# Substitutions in a nanobody against a Pseudomonas Rap1a domain protein

The target was a Rap1a immunity protein domain-containing protein from an unclassified Pseudomonas.

Target sequence: MKAWTIGTGLLIFAVSGNALAMDGNGLLKACQGAVRFSDTRVMDDEFSSGYCFGVLQTVGEMMVVINPILKPEKQVCAPKGMTNEQAARITVKYLKENPSKLHQDGSSLVVFALLDSYPCMPNH

Starting nanobody, numbered sequentially along the chain: QVQLQESGGGLVQAGGSLRLSCAASGQTSGLYVMGWFRQAPGKEREFVALIFLSSGITYYADSVQGRFTISRDNAETTVYLQMNSLKPEDTAVYYCAAVPANSSADDELFKYWGQGTQVTVSS

Predicted starting complex, target first:
């Protein structure tokens, strides 16, 4: 039995109109809220934290299908059991370190952040 | 349990267009992803495009991005690959493939495959 359910989360984001169009600037703000919640257990921006975790969950579920078909140098080798909280920290770090990319699509930037931290081919 | 049948292959001149169809039959309500792969003679089979059937989100190989478009009908029983600006290097047998929902970690993800349709792009 898989622990994940895919279709419901994407429907919610599609109805909101802005969820899938958020760029790195919006993603950074949302995921900073999620990291603040993880650190303090105080939910001070419920929409931003929920959006961040929703994007991370959706990208993670899609990567199960996409990752095996990528070229080896683009494959992500994340540790088994990596949580969305850990992914949020990795994403925030990547976005802060790459301000020149913040105009790009947020979902793509999550993949790039994970690739930066967990490449399957670190010495290509 | 699921059968996939490709159609629409053929011979076309470089710069031309072609549309492939993949009809799914059987227990198609359990499908999560459908996609296209291709294999040229003497080469490994390579990914072309896929679509997540519930969300409609698509993903493309770099080599076809901007030239190929994957789509589906509203009933999710037929998937199309619109191929524009075709090049001789697009010549290959094109295979439709599908991923069932609720696959276990032990299963091969693309479990169902069609028999293939030949696309030949002349220079």
């Amino acid at each position: 039995m898989k622990a994940w359910t895919i279709g419901t989360g994407l429907l919610i984001f599609a109805v909101s109109g802005n969820a899938l169009a958020m760029d790195g600037n919006g993603l950074l703000k949302a995921c900073q809220g999620a990291v603040r919640f993880s650190d303090t257990r105080v939910m001070d921006d419920e929409f931003s934290s929920g959006y961040c975790f929703g994007v991370l969950q959706t990208v993670g579920e899609m990567m199960v299908v996409i990752n095996p078909i990528l070229k080896p140098e683009k494959q992500v080798c994340a540790p088994k059991g990596m949580t969305n909280e850990q992914a949020a920290r990795i994403t925030v770090k990547y976005l802060k370190e790459n301000p020149s990319k913040l105009h790009q699509d947020g979902s793509s930037l999550v993949v790039f952040a994970l690739l930066d931290s967990y490449p399957c081919m670190p010495n290509h | 349990q699921v059968q996939l049948q490709e159609s629409g292959g053929g011979l076309v001149q470089a710069g031309g267009s072609l549309r492939l169809s993949c009809a799914a039959s059987g227990q198609t309500s359990g499908l999560y992803v459908m996609g296209w792969f291709r294999q040229a003679p003497g080469k490994e089979r390579e990914f072309v495009a896929l679509i997540f059937l519930s969300s409609g989100i698509t993903y493309y190989a770099d080599s076809v991005q901007g030239r190929f478009t994957i789509s589906r009908d509203n009933a999710e029983t037929t998937v199309y690959l619109q191929m524009n600006s075709l090049k001789p290097e697009d010549t290959a047998v094109y295979y439709c493939a599908a991923v069932p929902a609720n696959s276990s970690a032990d299963d091969e993800l693309f479990k169902y495959w069609g028999q293939g349709t030949q696309v030949t792009v002349s220079s």

All structures and binding outcomes here were predicted by computer rather than measured.

## Mutant 1: Leu55 and Leu100

Leucine in place of both Ser55 and Pro100 improved predicted binding. In CDR2, Leu55 reached the target's Met62, whereas serine had made no lasting contact. This hydrophobic pairing may have helped, although the binder also shifted, and Leu100 could have acted indirectly from outside the interface. Both substitutions were kept.

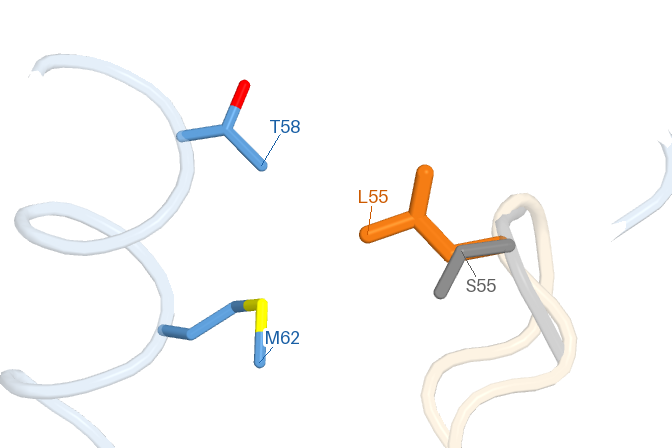
Leucine (orange) in place of Ser55 (gray, overlaid on the new pose), with target Thr58 and Met62 (blue). Dashes in these pictures mark polar contacts in a single prediction; a bond that most other predictions lack is treated as absent in the text.

## Mutant 2: Met59 and Ile99

Methionine in place of Tyr59 and isoleucine in place of Val99 greatly reduced predicted binding. Tyrosine had spanned target Ile66, Ile69 and Leu70, but methionine retained only Ile66. Position 99 still met target Val65. Either the narrower coverage or the accompanying shift of the binder may have been costly.

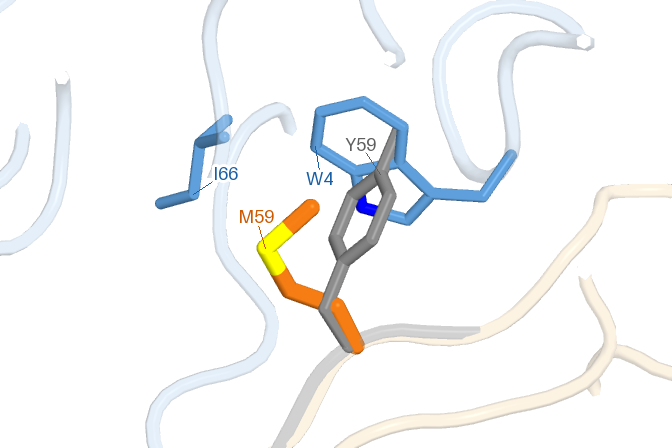
Methionine in place of Tyr59, with target Trp4 and Ile66.

## Mutant 3: Val52 and Leu56

With valine in place of Phe52 and leucine in place of Gly56, predicted binding was sharply reduced. The phenyl ring had covered target Met62, Val65 and Ile66, a patch probably too broad for valine, while glycine had no steady partner. The mutant could not be placed reliably, leaving its contacts unknown.

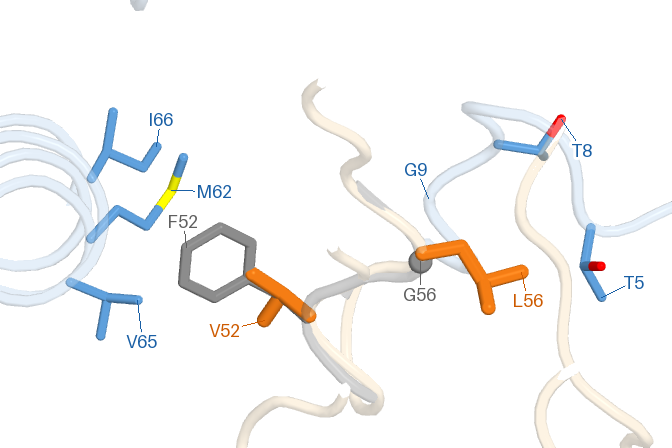
Valine and leucine in place of Phe52 and Gly56, overlaid on the earlier pose, with target Met62, Val65 and Ile66.

## Mutant 4: Ser55, Asp103 and Pro109

Serine in place of Leu55, aspartate in place of Ser103 and proline in place of Leu109 strongly reduced predicted binding. Position 55 lost target Met62, position 103 stopped grazing target Val64, and position 109 moved from Val64 to target Pro68. Lost hydrophobic packing was a plausible cause, though no substitution was isolated.

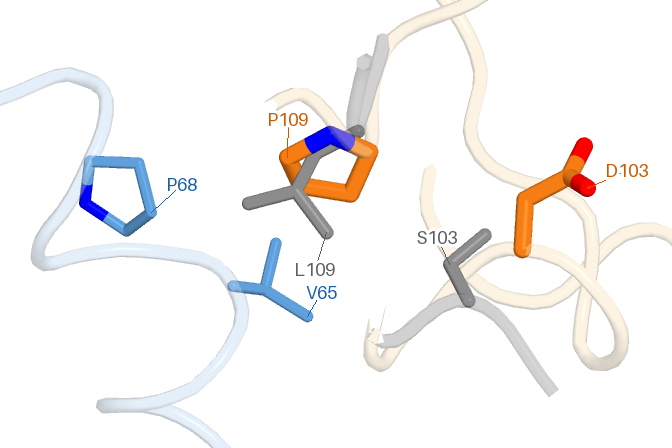
Proline and aspartate in place of Leu109 and Ser103, with target Val65 and Pro68.

## Mutant 5: Arg32 and Glu59

Arginine in place of Tyr32 and glutamate in place of Tyr59 left predicted binding much reduced. Tyr32 had rested on target Val65, and Tyr59 on target Ile66, Ile69 and Leu70. No dependable pose emerged, perhaps because charges are costly to bury against such nonpolar residues.

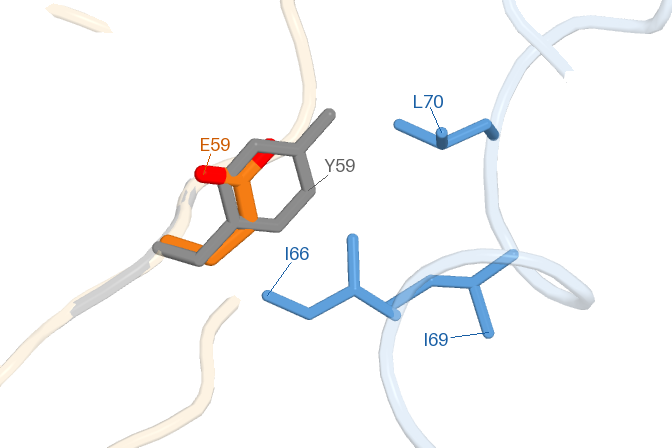
Glutamate in place of Tyr59, overlaid on the earlier pose, with target Ile66, Ile69 and Leu70.

## Mutant 6: Trp52 and Tyr55

With tryptophan in place of Phe52 and tyrosine in place of Leu55, predicted binding was reduced. Trp52 kept phenylalanine's partners, while Tyr55 left target Met62 for Thr58. The binder shifted, suggesting that the bulkier pair fitted this helix less well.

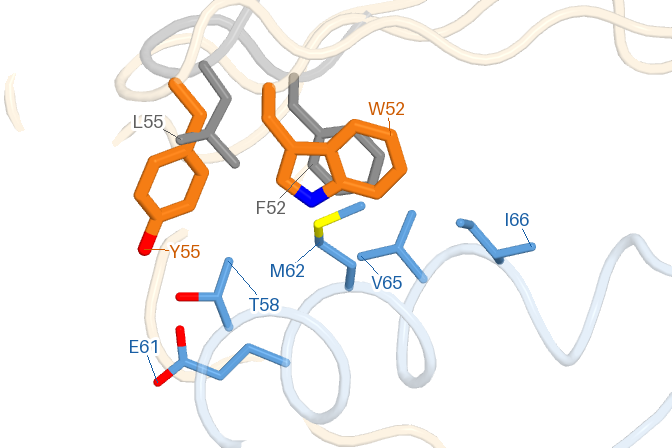
Tryptophan and tyrosine in place of Phe52 and Leu55, with target Thr58, Met62, Val65 and Ile66.

## Mutant 7: Arg101 and Leu104

Arginine in place of Ala101 and leucine in place of Ser104 improved predicted binding. Where alanine had lacked a steady partner, Arg101 formed a salt bridge with target Glu61. Leu104 lay against target Glu61 and Val64, whereas serine had only brushed Val64. CDR3 thus appeared to complement both the charge and the nonpolar surface here, and both substitutions joined the best design so far.

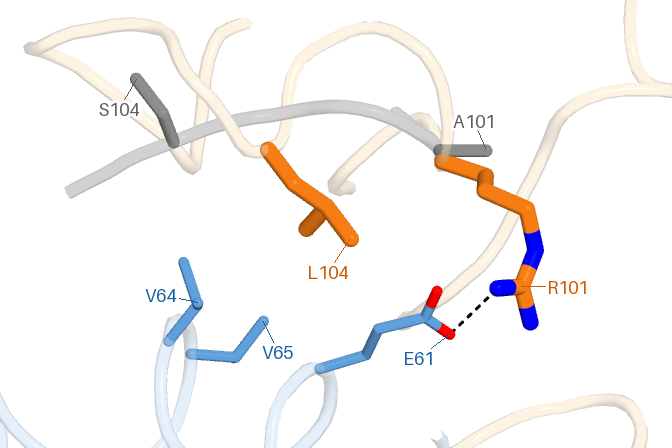
Arginine and leucine in place of Ala101 and Ser104, with target Glu61, Val64 and Val65.

## Mutant 8: Ala33, Pro109 and Trp110

With alanine in place of Val33, proline in place of Leu109 and tryptophan in place of Phe110, predicted binding was improved. Trp110 preserved the packing on target Val65 and added a hydrogen bond to its backbone, which an indole can donate and a phenyl ring cannot. Pro109 kept target Val64, unlike in mutant 4, and also reached target Pro68.

Ala33 scarcely met target Val65, but the binder's Val99 and Phe37 gained contacts with target Val65 and Ile69, respectively. The substitutions may have cooperated, and all three were carried forward.

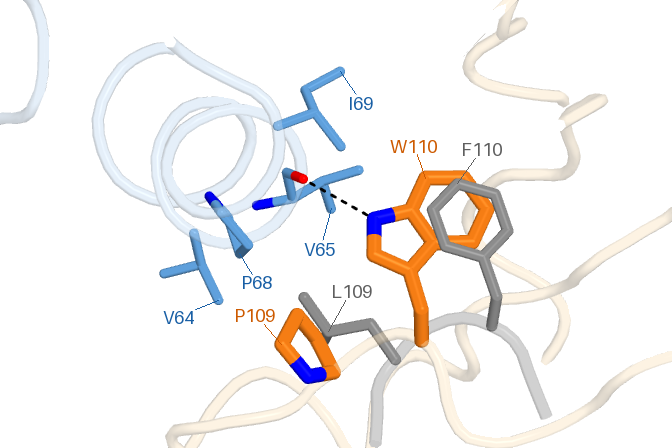
Proline and tryptophan in place of Leu109 and Phe110, with target Val64, Val65, Pro68 and Ile69.

## Mutant 9: Ile59 and Asn107

Isoleucine in place of Tyr59 and asparagine in place of Asp107 left predicted binding essentially unchanged. Tyr59 had by now lain against target Ile12, Ile69 and Leu70. Isoleucine met target Ile66 instead, and Asn107 newly grazed target Pro68. Tyrosine therefore seemed replaceable in this setting, but neither substitution was kept.

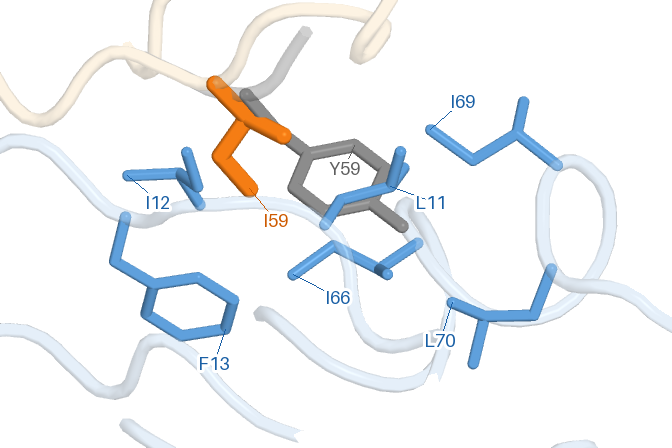
Isoleucine in place of Tyr59, with target Ile12, Ile66, Ile69 and Leu70.

## Mutant 10: Thr32, Phe55 and Trp104

Threonine in place of Tyr32, phenylalanine in place of Leu55 and tryptophan in place of Leu104 greatly reduced predicted binding. Thr32 hardly reached target Val65, while Phe55 kept target Met62 and added Thr58. As the binder shifted, Trp104 left target Glu61 and Val64 for another surface that included Leu56, Met63 and Met82, with a hydrogen bond to target Asn84. These extensive new contacts apparently did not compensate for disturbing the earlier fit.

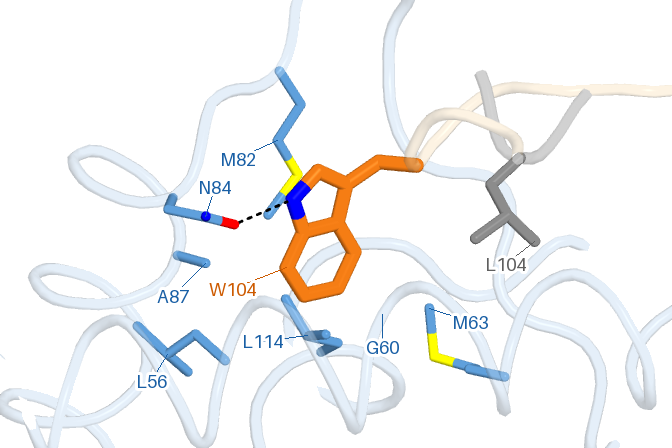
Tryptophan in place of Leu104, with target Leu56, Met63, Met82 and Asn84.

## Mutant 11: Val52 and Trp104

With valine in place of Phe52 and tryptophan in place of Leu104, predicted binding was severely reduced. Neither new residue held a steady contact, and Leu55 lost target Met62. Removing packing from CDR2 and CDR3 together probably loosened the hold on the target helix from Glu61 to Ile66.

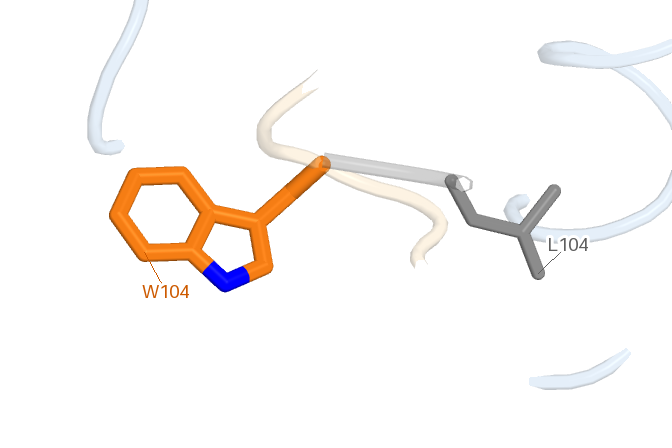
Tryptophan in place of Leu104, with no target residue near enough to draw.

## Mutant 12: Asp50 and Phe59

Aspartate in place of Leu50 and phenylalanine in place of Tyr59 reduced predicted binding. Asp50 still skimmed target Val65 and Ile66 but no longer Ile69, and its charge may have been poorly accommodated there. Phe59 retained target Ile12 but exchanged Ile69 and Leu70 for Phe13 and Ile66, which could also have contributed.

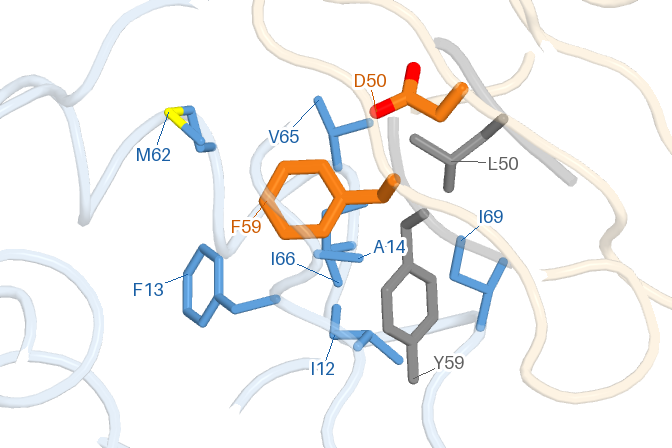
Aspartate and phenylalanine in place of Leu50 and Tyr59, with target Ile12, Phe13, Val65 and Ile66.

## Mutant 13: Phe50 and Tyr101

With phenylalanine in place of Leu50 and tyrosine in place of Arg101, predicted binding was reduced. Phe50 engaged target Val65 and Ile69 more fully than leucine had, but Tyr59 lost Ile69. Tyr101 lay against target Glu61 and hydrogen-bonded to it, possibly an inadequate replacement for the salt bridge.

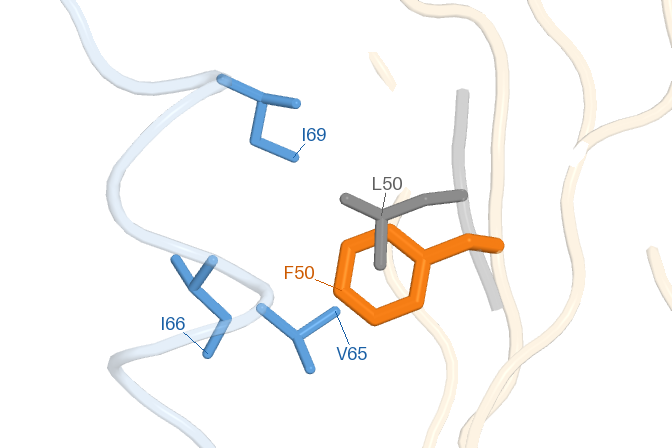
Phenylalanine in place of Leu50, with target Val65, Ile66 and Ile69.

## Mutant 14: Leu52, Met104 and Ile110

Leucine in place of Phe52, methionine in place of Leu104 and isoleucine in place of Trp110 sharply reduced predicted binding. Leu52 merely brushed target Thr58, and the binder's Leu55 and Ile57 left target Met62. Met104 lost target Val64, while Ile110 met target Ile69 without the hydrogen bond to Val65. All three residues remained hydrophobic, so shape and hydrogen bonding probably mattered too.

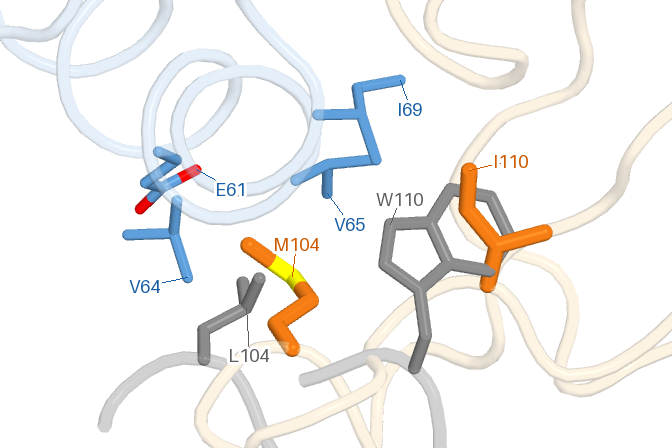
Methionine and isoleucine in place of Leu104 and Trp110, with target Glu61, Val64, Val65 and Ile69.

## Mutant 15: Trp56, Leu109 and Phe110

Tryptophan in place of Gly56, leucine in place of Pro109 and phenylalanine in place of Trp110 left predicted binding greatly reduced. The two reversions gave up the contact with target Pro68 and the hydrogen bond to target Val65. This supported the value of those interactions, although Trp56, which only grazed target Ile6, may have carried its own cost.

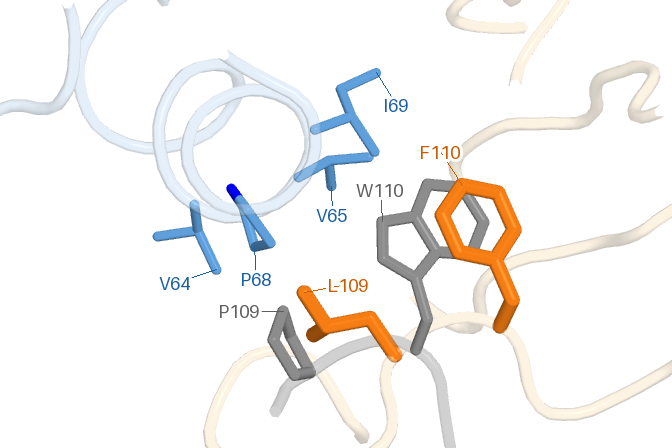
Leucine and phenylalanine in place of Pro109 and Trp110, with target Val64, Val65, Pro68 and Ile69.

## Mutant 16: His32 and Leu52

With histidine in place of Tyr32 and leucine in place of Phe52, predicted binding was strongly reduced. His32 only skimmed target Glu61 and Val65, and Leu52 kept target Met62 and Val65 but missed Ile66. The binder's Leu55, Val99 and Leu104 also lost contacts, suggesting that the smaller side chains unsettled the wider interface.

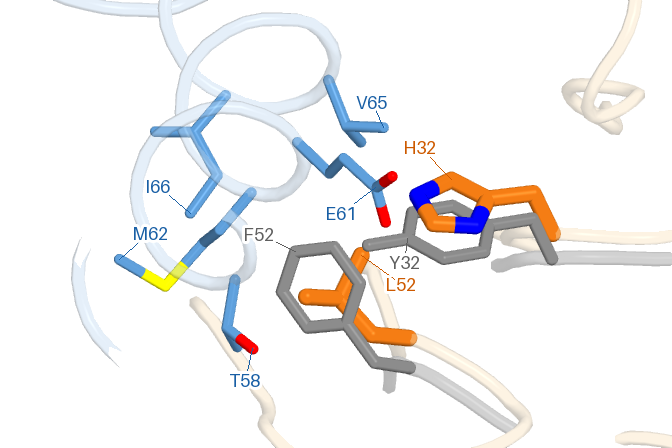
Histidine and leucine in place of Tyr32 and Phe52, with target Glu61, Met62, Val65 and Ile66.

## Mutant 17: Lys52 and Ile59

Lysine in place of Phe52 and isoleucine in place of Tyr59 reduced predicted binding. Lys52 retained only target Met62, which Leu55 and Ile57 both lost. Ile59 made only glancing contacts, though Tyr32 gained a hydrogen bond to target Glu61. Since Ile59 had been tolerated in mutant 9, lysine was the likelier cause.

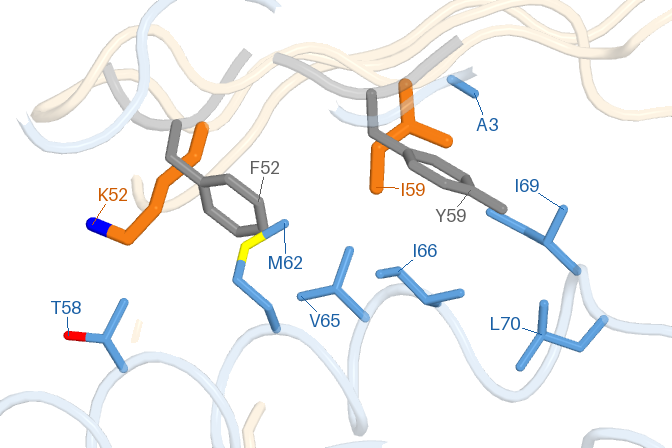
Lysine and isoleucine in place of Phe52 and Tyr59, with target Met62, Val65, Ile66 and Ile69.

## Mutant 18: Thr32 and Thr104

Threonine in place of both Tyr32 and Leu104 greatly reduced predicted binding. Thr32 and Thr104 scarcely reached target Val65 and Val64, respectively. The binder shifted, Leu55 left target Met62, and Arg101 lost its salt bridge. The longer side chains may have helped to hold those other contacts in register.

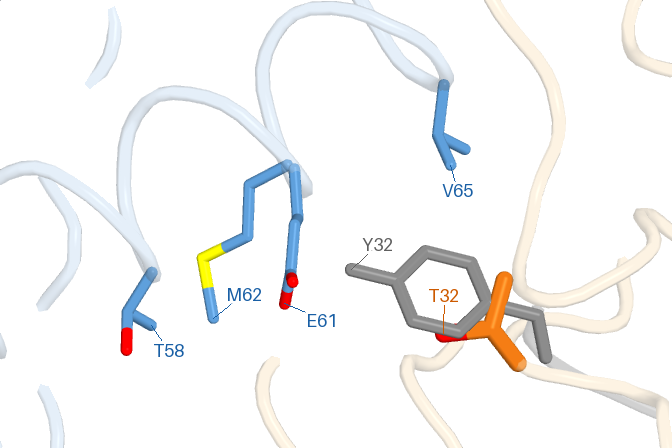
Threonine in place of Tyr32, with target Thr58, Glu61, Met62 and Val65.

## The final design

Mutant 8 was the best overall, with predicted binding greatly improved over the start and a confidently modelled interface. It carried Ala33, Leu55, Leu100, Arg101, Leu104, Pro109 and Trp110.

Final sequence: QVQLQESGGGLVQAGGSLRLSCAASGQTSGLYAMGWFRQAPGKEREFVALIFLSLGITYYADSVQGRFTISRDNAETTVYLQMNSLKPEDTAVYYCAAVLRNSLADDEPWKYWGQGTQVTVSS

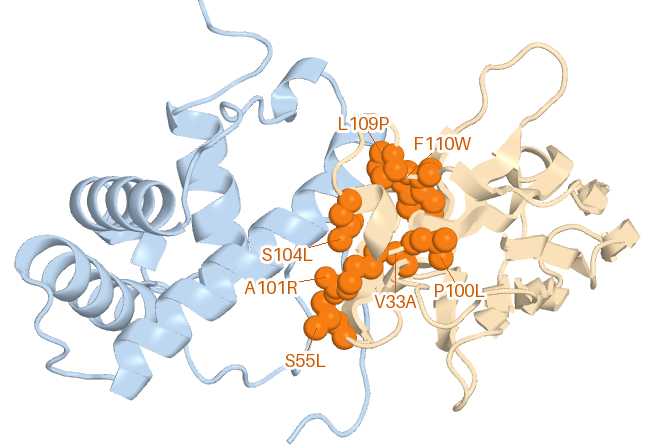
The final complex, with the target pale blue, the binder pale orange and the side chains that differ from the start as orange spheres.

## What the target wanted from a binder

The predictions favored close hydrophobic coverage of the target's helical surface from Glu61 to Ile69, with well-placed polar interactions. Because substitutions always came in groups, individual preferences remained inferences.

In CDR2, the favored arrangement was phenylalanine at 52 across target Met62, Val65 and Ile66, with aliphatic Leu55 and Ile57 on Met62. Position 59 suited tyrosine, or in one setting isoleucine. Elsewhere, the binder's Tyr32 and Val99 covered target Val65, and framework Phe37 and Phe47 covered target Ile69. In CDR3, the predictions favored arginine at 101 opposite target Glu61, leucine at 104 against target Glu61 and Val64, and proline at 109 paired with tryptophan at 110, reaching target Pro68 and the Val65 backbone.

They disfavored combinations that replaced the binder's Phe52 or Tyr32, put charges against nonpolar surface at 32, 50, 52 or 59, or sacrificed the salt bridge or backbone hydrogen bond. Mutants with aromatic bulk at 55 or 104 also fared worse, even when they made new contacts.